Designing a minibinder for a bacterial 1,4-dihydroxy-2-naphthoyl-CoA hydrolase

The starting design is a 90-residue minibinder that lays its first strand alongside a strand of the hydrolase, with two helices covering the neighbouring surface. Nothing here is measured: the structures are computed, and each binding change reflects how a prediction model rates the interface.

Target sequence: MNPSKFVREHRIRFAECDPAGIVFYPQYFVMFNNLLESWIDELLPEVGFAGYIGKLRFGLPTVHLEADFQAISRMGDDVLLSLEVIRLGGKSLTLALGCTDLEGQVRMKVTQVLVSTSLDSHQAIELPGLLRLALTASSTSHKDNSERSAM

Starting binder: RPNLIAALLQDEAVGPRFNRLVRRADKPTITIDFFDEDGDPKPARDDVDPRDIRLVSLEERGSPGDVVLPLQAGDDIFDARIVIRLLDPQ

Modelled complex:
């Protein structure tokens, strides 16, 4: 497993917290969903997440999620949100998602298993070639585009 | 909008309970899985707007902190199971 780690700095907002100023735990899953959509947008810039779903009619529904909560986050904290592909299967992929402070201390982390589907048949399919190529290509080009055909 | 899990956890009935359970536990591990009527694993629906998912009922089953959420999307009924365990962090 060698895919690039996708990382974004995030400021914890008032709207993401309970009245005590501690992150409302469901909000982490919104943060990670937004991170995943941003990841696909950058990984596949010709189509983006919206094109992957709406134009190409591919899905990546979650079949299993495990979350470990290790420390609270508070309003105004600067954290690092990260996404890494830790397993790439024929029809599935497993992501490691994390939230740390700027020193690398873990606030919480998620392991998420996604299955590749057709949105027309609603059946599991092999990962589309554009996605597999983007995930397995040597990232030697700053124009990291997904132009491979499914083979 | 958010995927099905994010949308489920934003529900006004589900979100506060999930938050409370996690807050009470000391460094919990949470798993979320989906099942069909027969109890077999099913992927989350990929063709349904999360805003159209309805919570049918709120039930507790099995171990403490085991919440089964029967959900309806159109004619389909499926279960989201949320299990909370206390595990040592690694």

Binder P28, I30 and I32 make backbone hydrogen bonds with target F69, A67 and L65. The helices rest against target F24, Y25, P26, F29 and V30, and the binder loop from P43 to D47 reaches target P61, T62, V63 and H122. Each mutant is made from, and compared with, the incumbent, meaning the best design so far.

1. Does predicted binding survive R1I+I32A intact? Prediction: no, it weakens sharply, and the model cannot place the binder reliably. Binder R1 has no consistent target contact, whereas I32, in the first strand, lies against target L65. Alanine may leave a hydrophobic gap there, but the replacements are not tested separately.

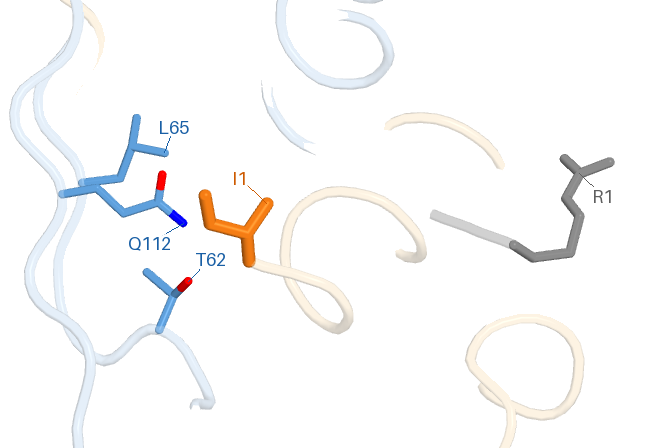
R1I near target T62, L65 and Q112, with the mutant laid onto the earlier pose, the old side chain gray, the new one orange and target residues blue. Only one of the repeated predictions is pictured each time, with dashes for its possible hydrogen bonds; the discussion ignores those that don't recur across predictions.

2. Does T31G leave predicted binding unchanged? Prediction: yes, essentially. Binder T31 rests on target H64 and E66, while glycine only grazes L65 and E66. Some other contacts also lapse, including a hydrogen bond from binder D46 to target H122. This strand side chain seems dispensable, but the incumbent stays.

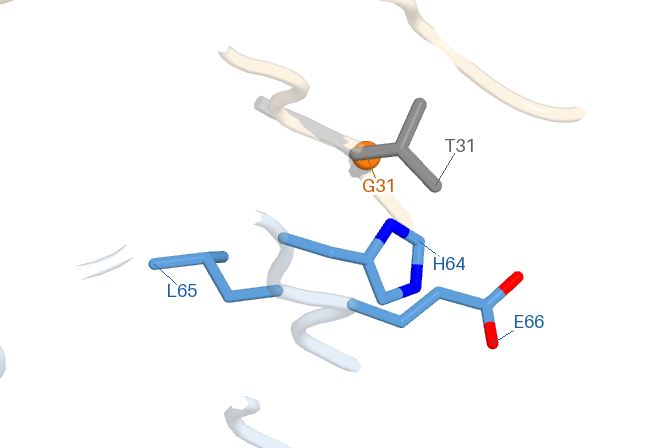
T31G beside target H64, L65 and E66.

3. Does P16W+T31N retain, exceed or fall short of the incumbent's predicted binding? Prediction: it falls far short, with no dependable pose. In the incumbent, P16 in the second helix touches target F24, and T31 meets target H64 and E66. Tryptophan may be too bulky, or asparagine may suit the strand poorly; this mutant cannot tell us which.

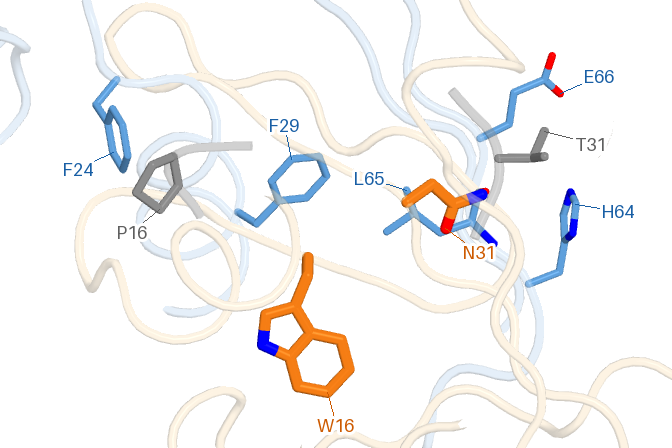
P16W+T31N laid onto the earlier pose, with target F24, F29, H64, L65 and E66.

4. If we introduce N3S, does predicted binding go down? Prediction: no, it goes up. Binder N3, in the N-terminal loop, hydrogen-bonds to target N33, which the shorter serine only brushes. Losing that bond does not explain the gain, though a smaller residue may fit more easily. N3S joins the incumbent.

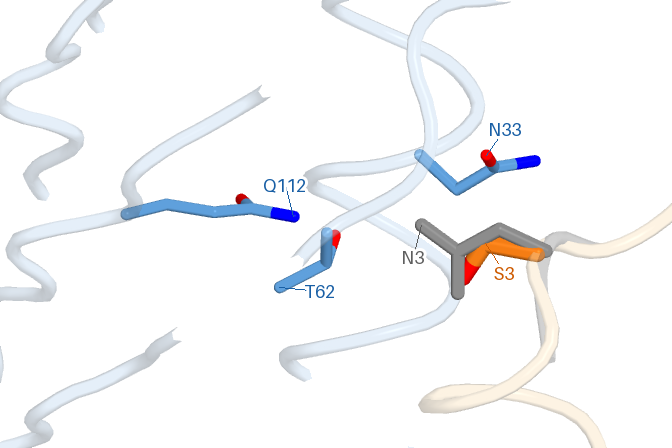
N3S with target N33, T62 and Q112.

5. Should we expect K27R to improve the binder? Prediction: no, expect a decline. In the loop just before the first strand, lysine and arginine both lie against target Q70. Charge and partner are the same, so the contacts leave the decline unexplained.

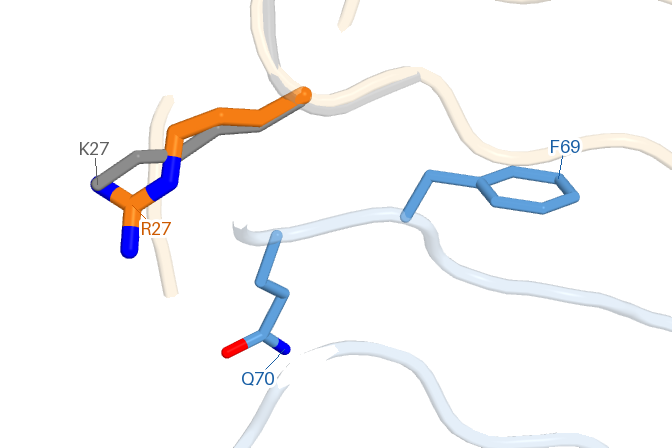
K27R beside target F69 and Q70.

6. Does D46E+L87I show enhanced predicted affinity over the incumbent? Prediction: no, diminished. Binder loop residue D46 touches target P61 and L119 and hydrogen-bonds to T117 and H122; the longer glutamate holds none of these contacts. I87 reaches target E66, unlike the leucine, while binder I30 loses its side-chain contact with target A67. The lost aspartate contacts are a plausible cause, but D46E is not isolated.

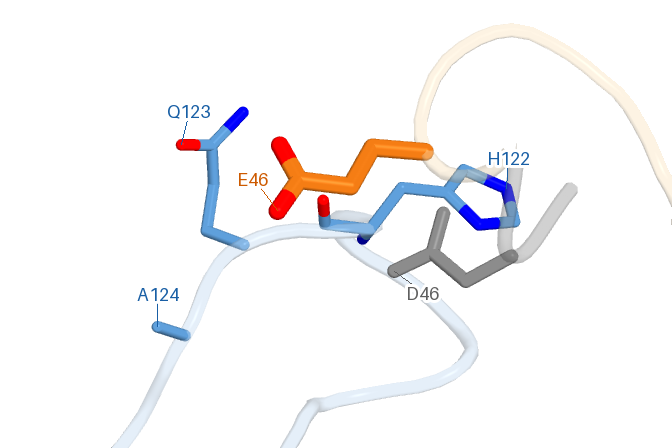
D46E near target H122, Q123 and A124, with the old binder laid onto the new pose.

7. Does predicted binding survive T31W intact? Prediction: no, it weakens. Tryptophan meets the same target residues as threonine, H64 and E66, but binder I30 loses its side-chain contact with target A67. The large ring may disturb the fit between the strands.

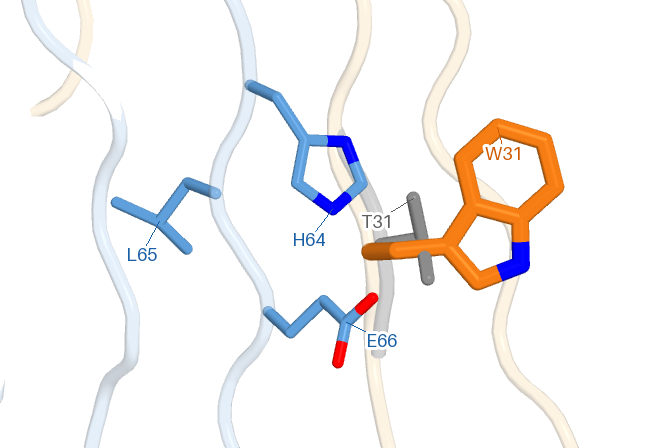
T31W beside target H64, L65 and E66.

8. Does T31K leave predicted binding unchanged? Prediction: no, it goes down. Lysine keeps the contacts with target H64 and E66 and adds a salt bridge to E66, yet surface salt bridges often contribute little because water competes for both charges. Taken with the glycine and tryptophan results, this suggests that binder position 31 tolerates trimming better than enlargement.

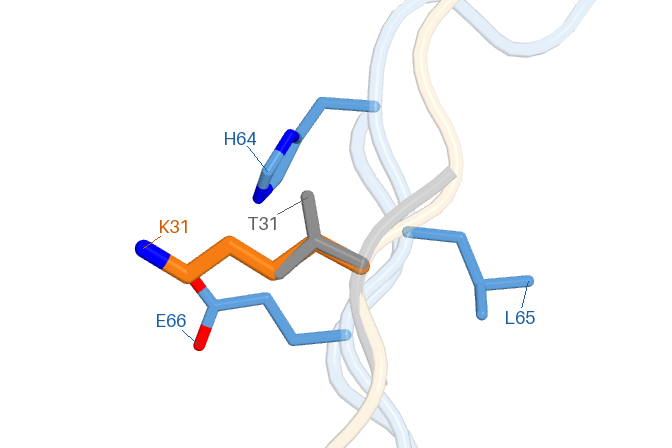
T31K beside target H64, L65 and E66.

9. Does L9A retain, exceed or fall short of the incumbent's predicted binding? Prediction: it falls far short, and no reliable pose emerges. Binder L9 projects from the first helix onto target P26 and F29. Alanine is probably too short to cover this nonpolar patch, and because it is the only replacement, the loss traces to this position.

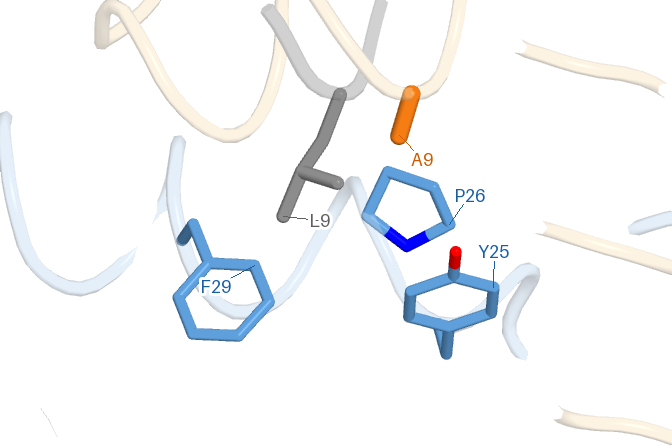
L9A laid onto the earlier pose, with target Y25, P26 and F29.

10. If we introduce D47N, does predicted binding go down? Prediction: yes, it drops. Binder loop residue D47 touches target H122, whereas asparagine lies against target I53 and L119, and binder D46 gains a hydrogen bond to the target L60 backbone. The loop may be settling less favorably, though the contacts do not show why.

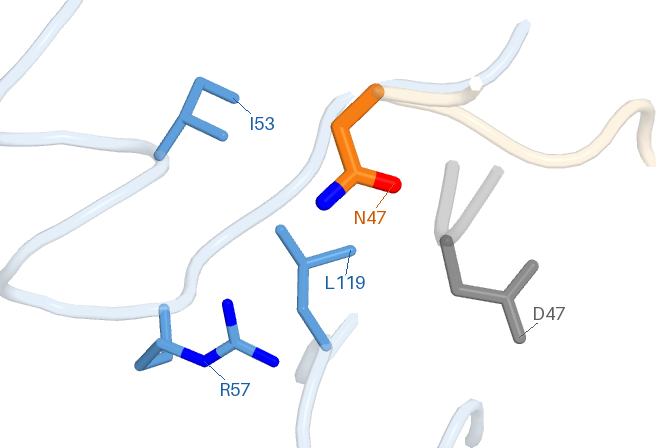
D47N near target I53, R57 and L119, with the old binder laid onto the new pose.

11. Should we expect D47L to improve the binder? Prediction: no, expect no meaningful change. Leucine trades target H122 for the nonpolar V63, and binder A44, R45 and V48 pick up target V115, H122 and P61, respectively. These contacts may offset the lost one, so a negative charge at position 47 appears optional. The incumbent keeps D47.

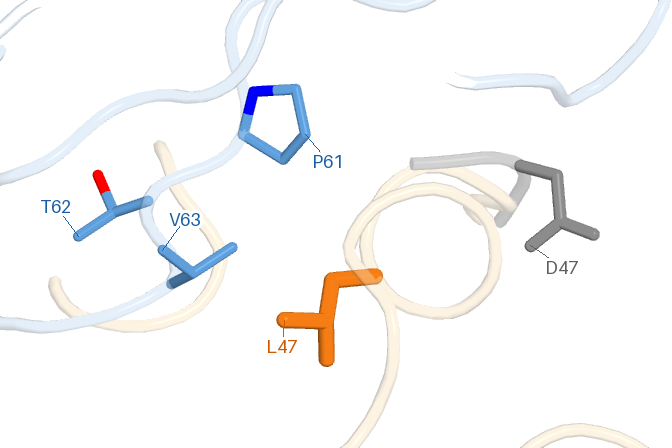
D47L near target P61, T62 and V63, with the old binder laid onto the new pose.

12. Does P2R+N19D show enhanced predicted affinity over the incumbent? Prediction: yes, greatly enhanced. In the N-terminal loop, P2 only skims target N33, while R2 hydrogen-bonds to it through the binder backbone. In the second helix, N19 touches target F24 and hydrogen-bonds to the Y25 backbone, whereas D19 scarcely reaches either. Binder S3, A6 and L9 gain target V30, P26 and Y25, respectively, while I5 loses target T62, A6 loses V30 and Q10 loses its hydrogen bond to Q27. The first helix may be better seated, but neither replacement can be credited alone. Both join the incumbent.

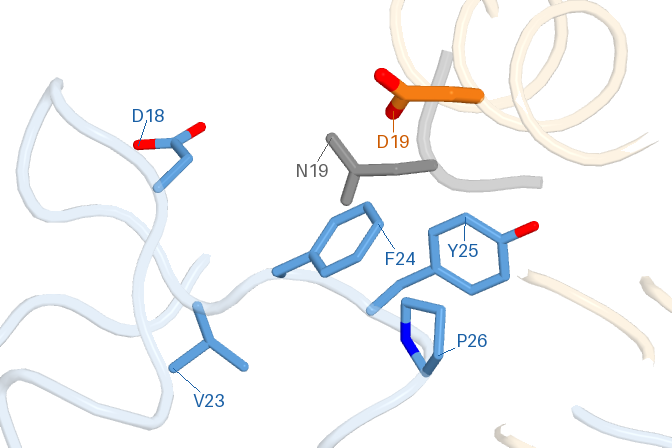
N19D with target D18, V23, F24, Y25 and P26.

13. Does predicted binding survive P28Y intact? Prediction: yes, and it improves. At the start of the binder's first strand, tyrosine keeps proline's backbone bonding and side-chain contact with target F69. Binder T29 now rests on target D68 without hydrogen-bonding to it and leaves E66, while binder R45 gains a hydrogen bond to target H122. Tyrosine generally suits strands better than proline, and its ring may complement target F69. P28Y joins the incumbent.

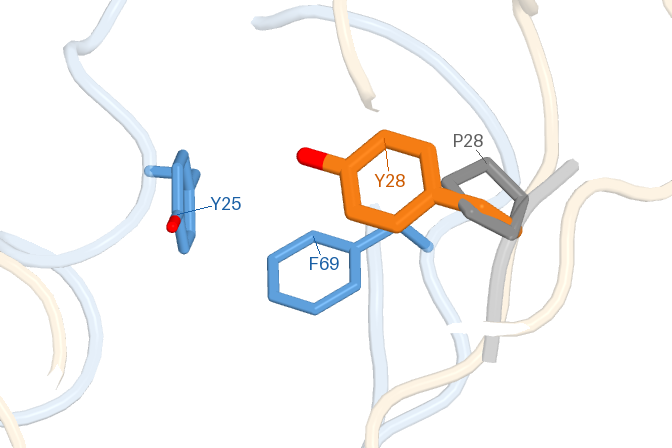
P28Y beside target Y25 and F69.

14. Does P43S leave predicted binding unchanged? Prediction: no, it goes down. Binder loop residue P43 sits against target P61 and V115, while serine keeps only P61. Binder D47 also loses target L119, although D46 gains a hydrogen bond to the target L60 backbone. Proline probably supplies both nonpolar surface and loop stiffness.

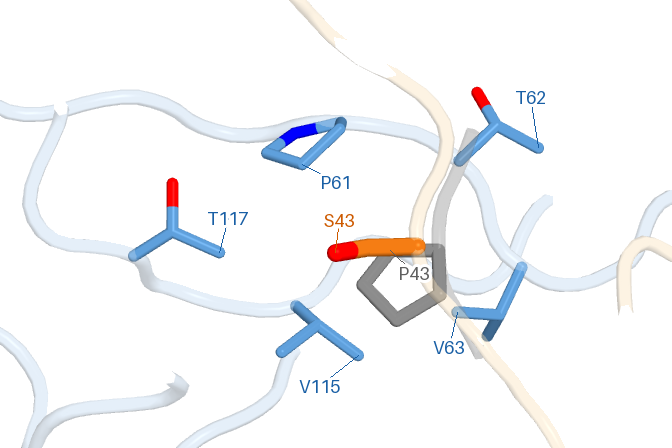
P43S with target P61, T62, V63, V115 and T117.

15. Does D26T retain, exceed or fall short of the incumbent's predicted binding? Prediction: it roughly retains it. At this binder loop position, aspartate and threonine both make only glancing contact with target F69, Q70 and A71, so the choice probably matters little. D26 stays.

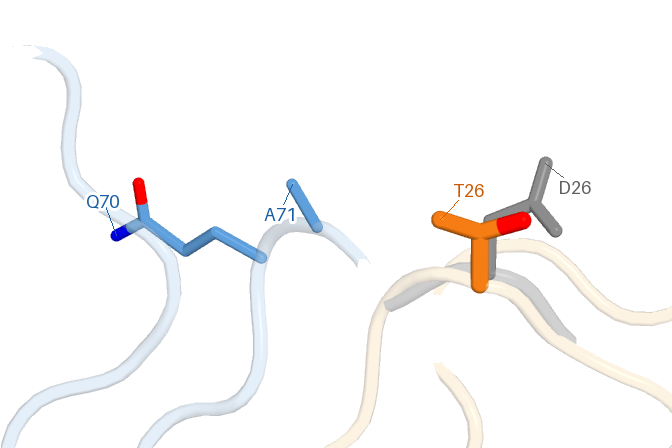
D26T near target Q70 and A71.

16. If we introduce K27R into the present incumbent, does predicted binding go down? Prediction: no, it holds about steady. Arginine keeps lysine's contact with target Q70 and now adds a salt bridge to target D68. The contrast with mutant 5 suggests that the effect depends on the surrounding design, but neither case brings a gain, and K27 stays.

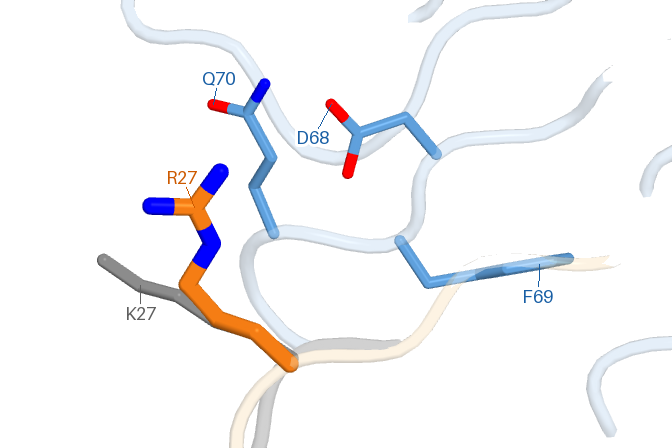
K27R beside target D68, F69 and Q70.

The best design overall is mutant 13, which carries P2R+N3S+N19D+P28Y. It is predicted to bind far better than the start, with a confidently modelled interface.

Final binder: RRSLIAALLQDEAVGPRFDRLVRRADKYTITIDFFDEDGDPKPARDDVDPRDIRLVSLEERGSPGDVVLPLQAGDDIFDARIVIRLLDPQ

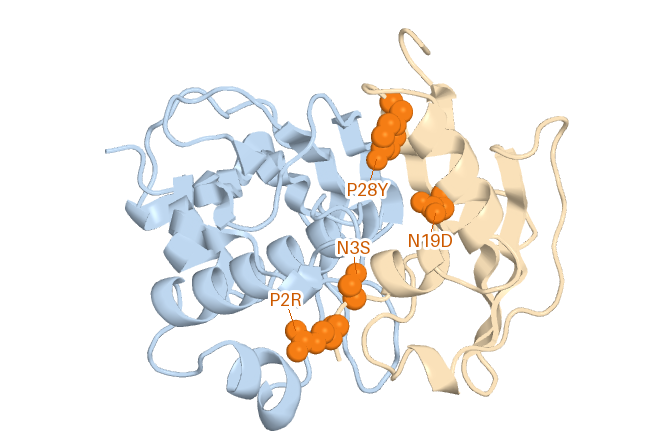
The whole final complex, with the target pale blue, the binder pale orange and side chains that differ from the start as orange spheres.

For this target, the predictions favor a binder strand whose positions 28, 30, 32 and 34 pair through the backbone with target F69, A67, L65 and V63. Tyrosine does better than proline at binder position 28, and the isoleucines at 30 and 32 supply nonpolar contact. The first helix needs a substantial hydrophobic side chain at position 9, here leucine, over target Y25, P26 and F29. The predictions also favor serine at binder position 3, R2 together with D19, and proline at 43 against target P61 and V115, with D46 best kept on less direct evidence.

They argue against alanine at binder position 9, tryptophan or lysine at 31, serine at 43, asparagine at 47, and the pairs R1I+I32A, P16W+T31N and D46E+L87I. Added salt bridges to target E66 or D68 bring no predicted benefit.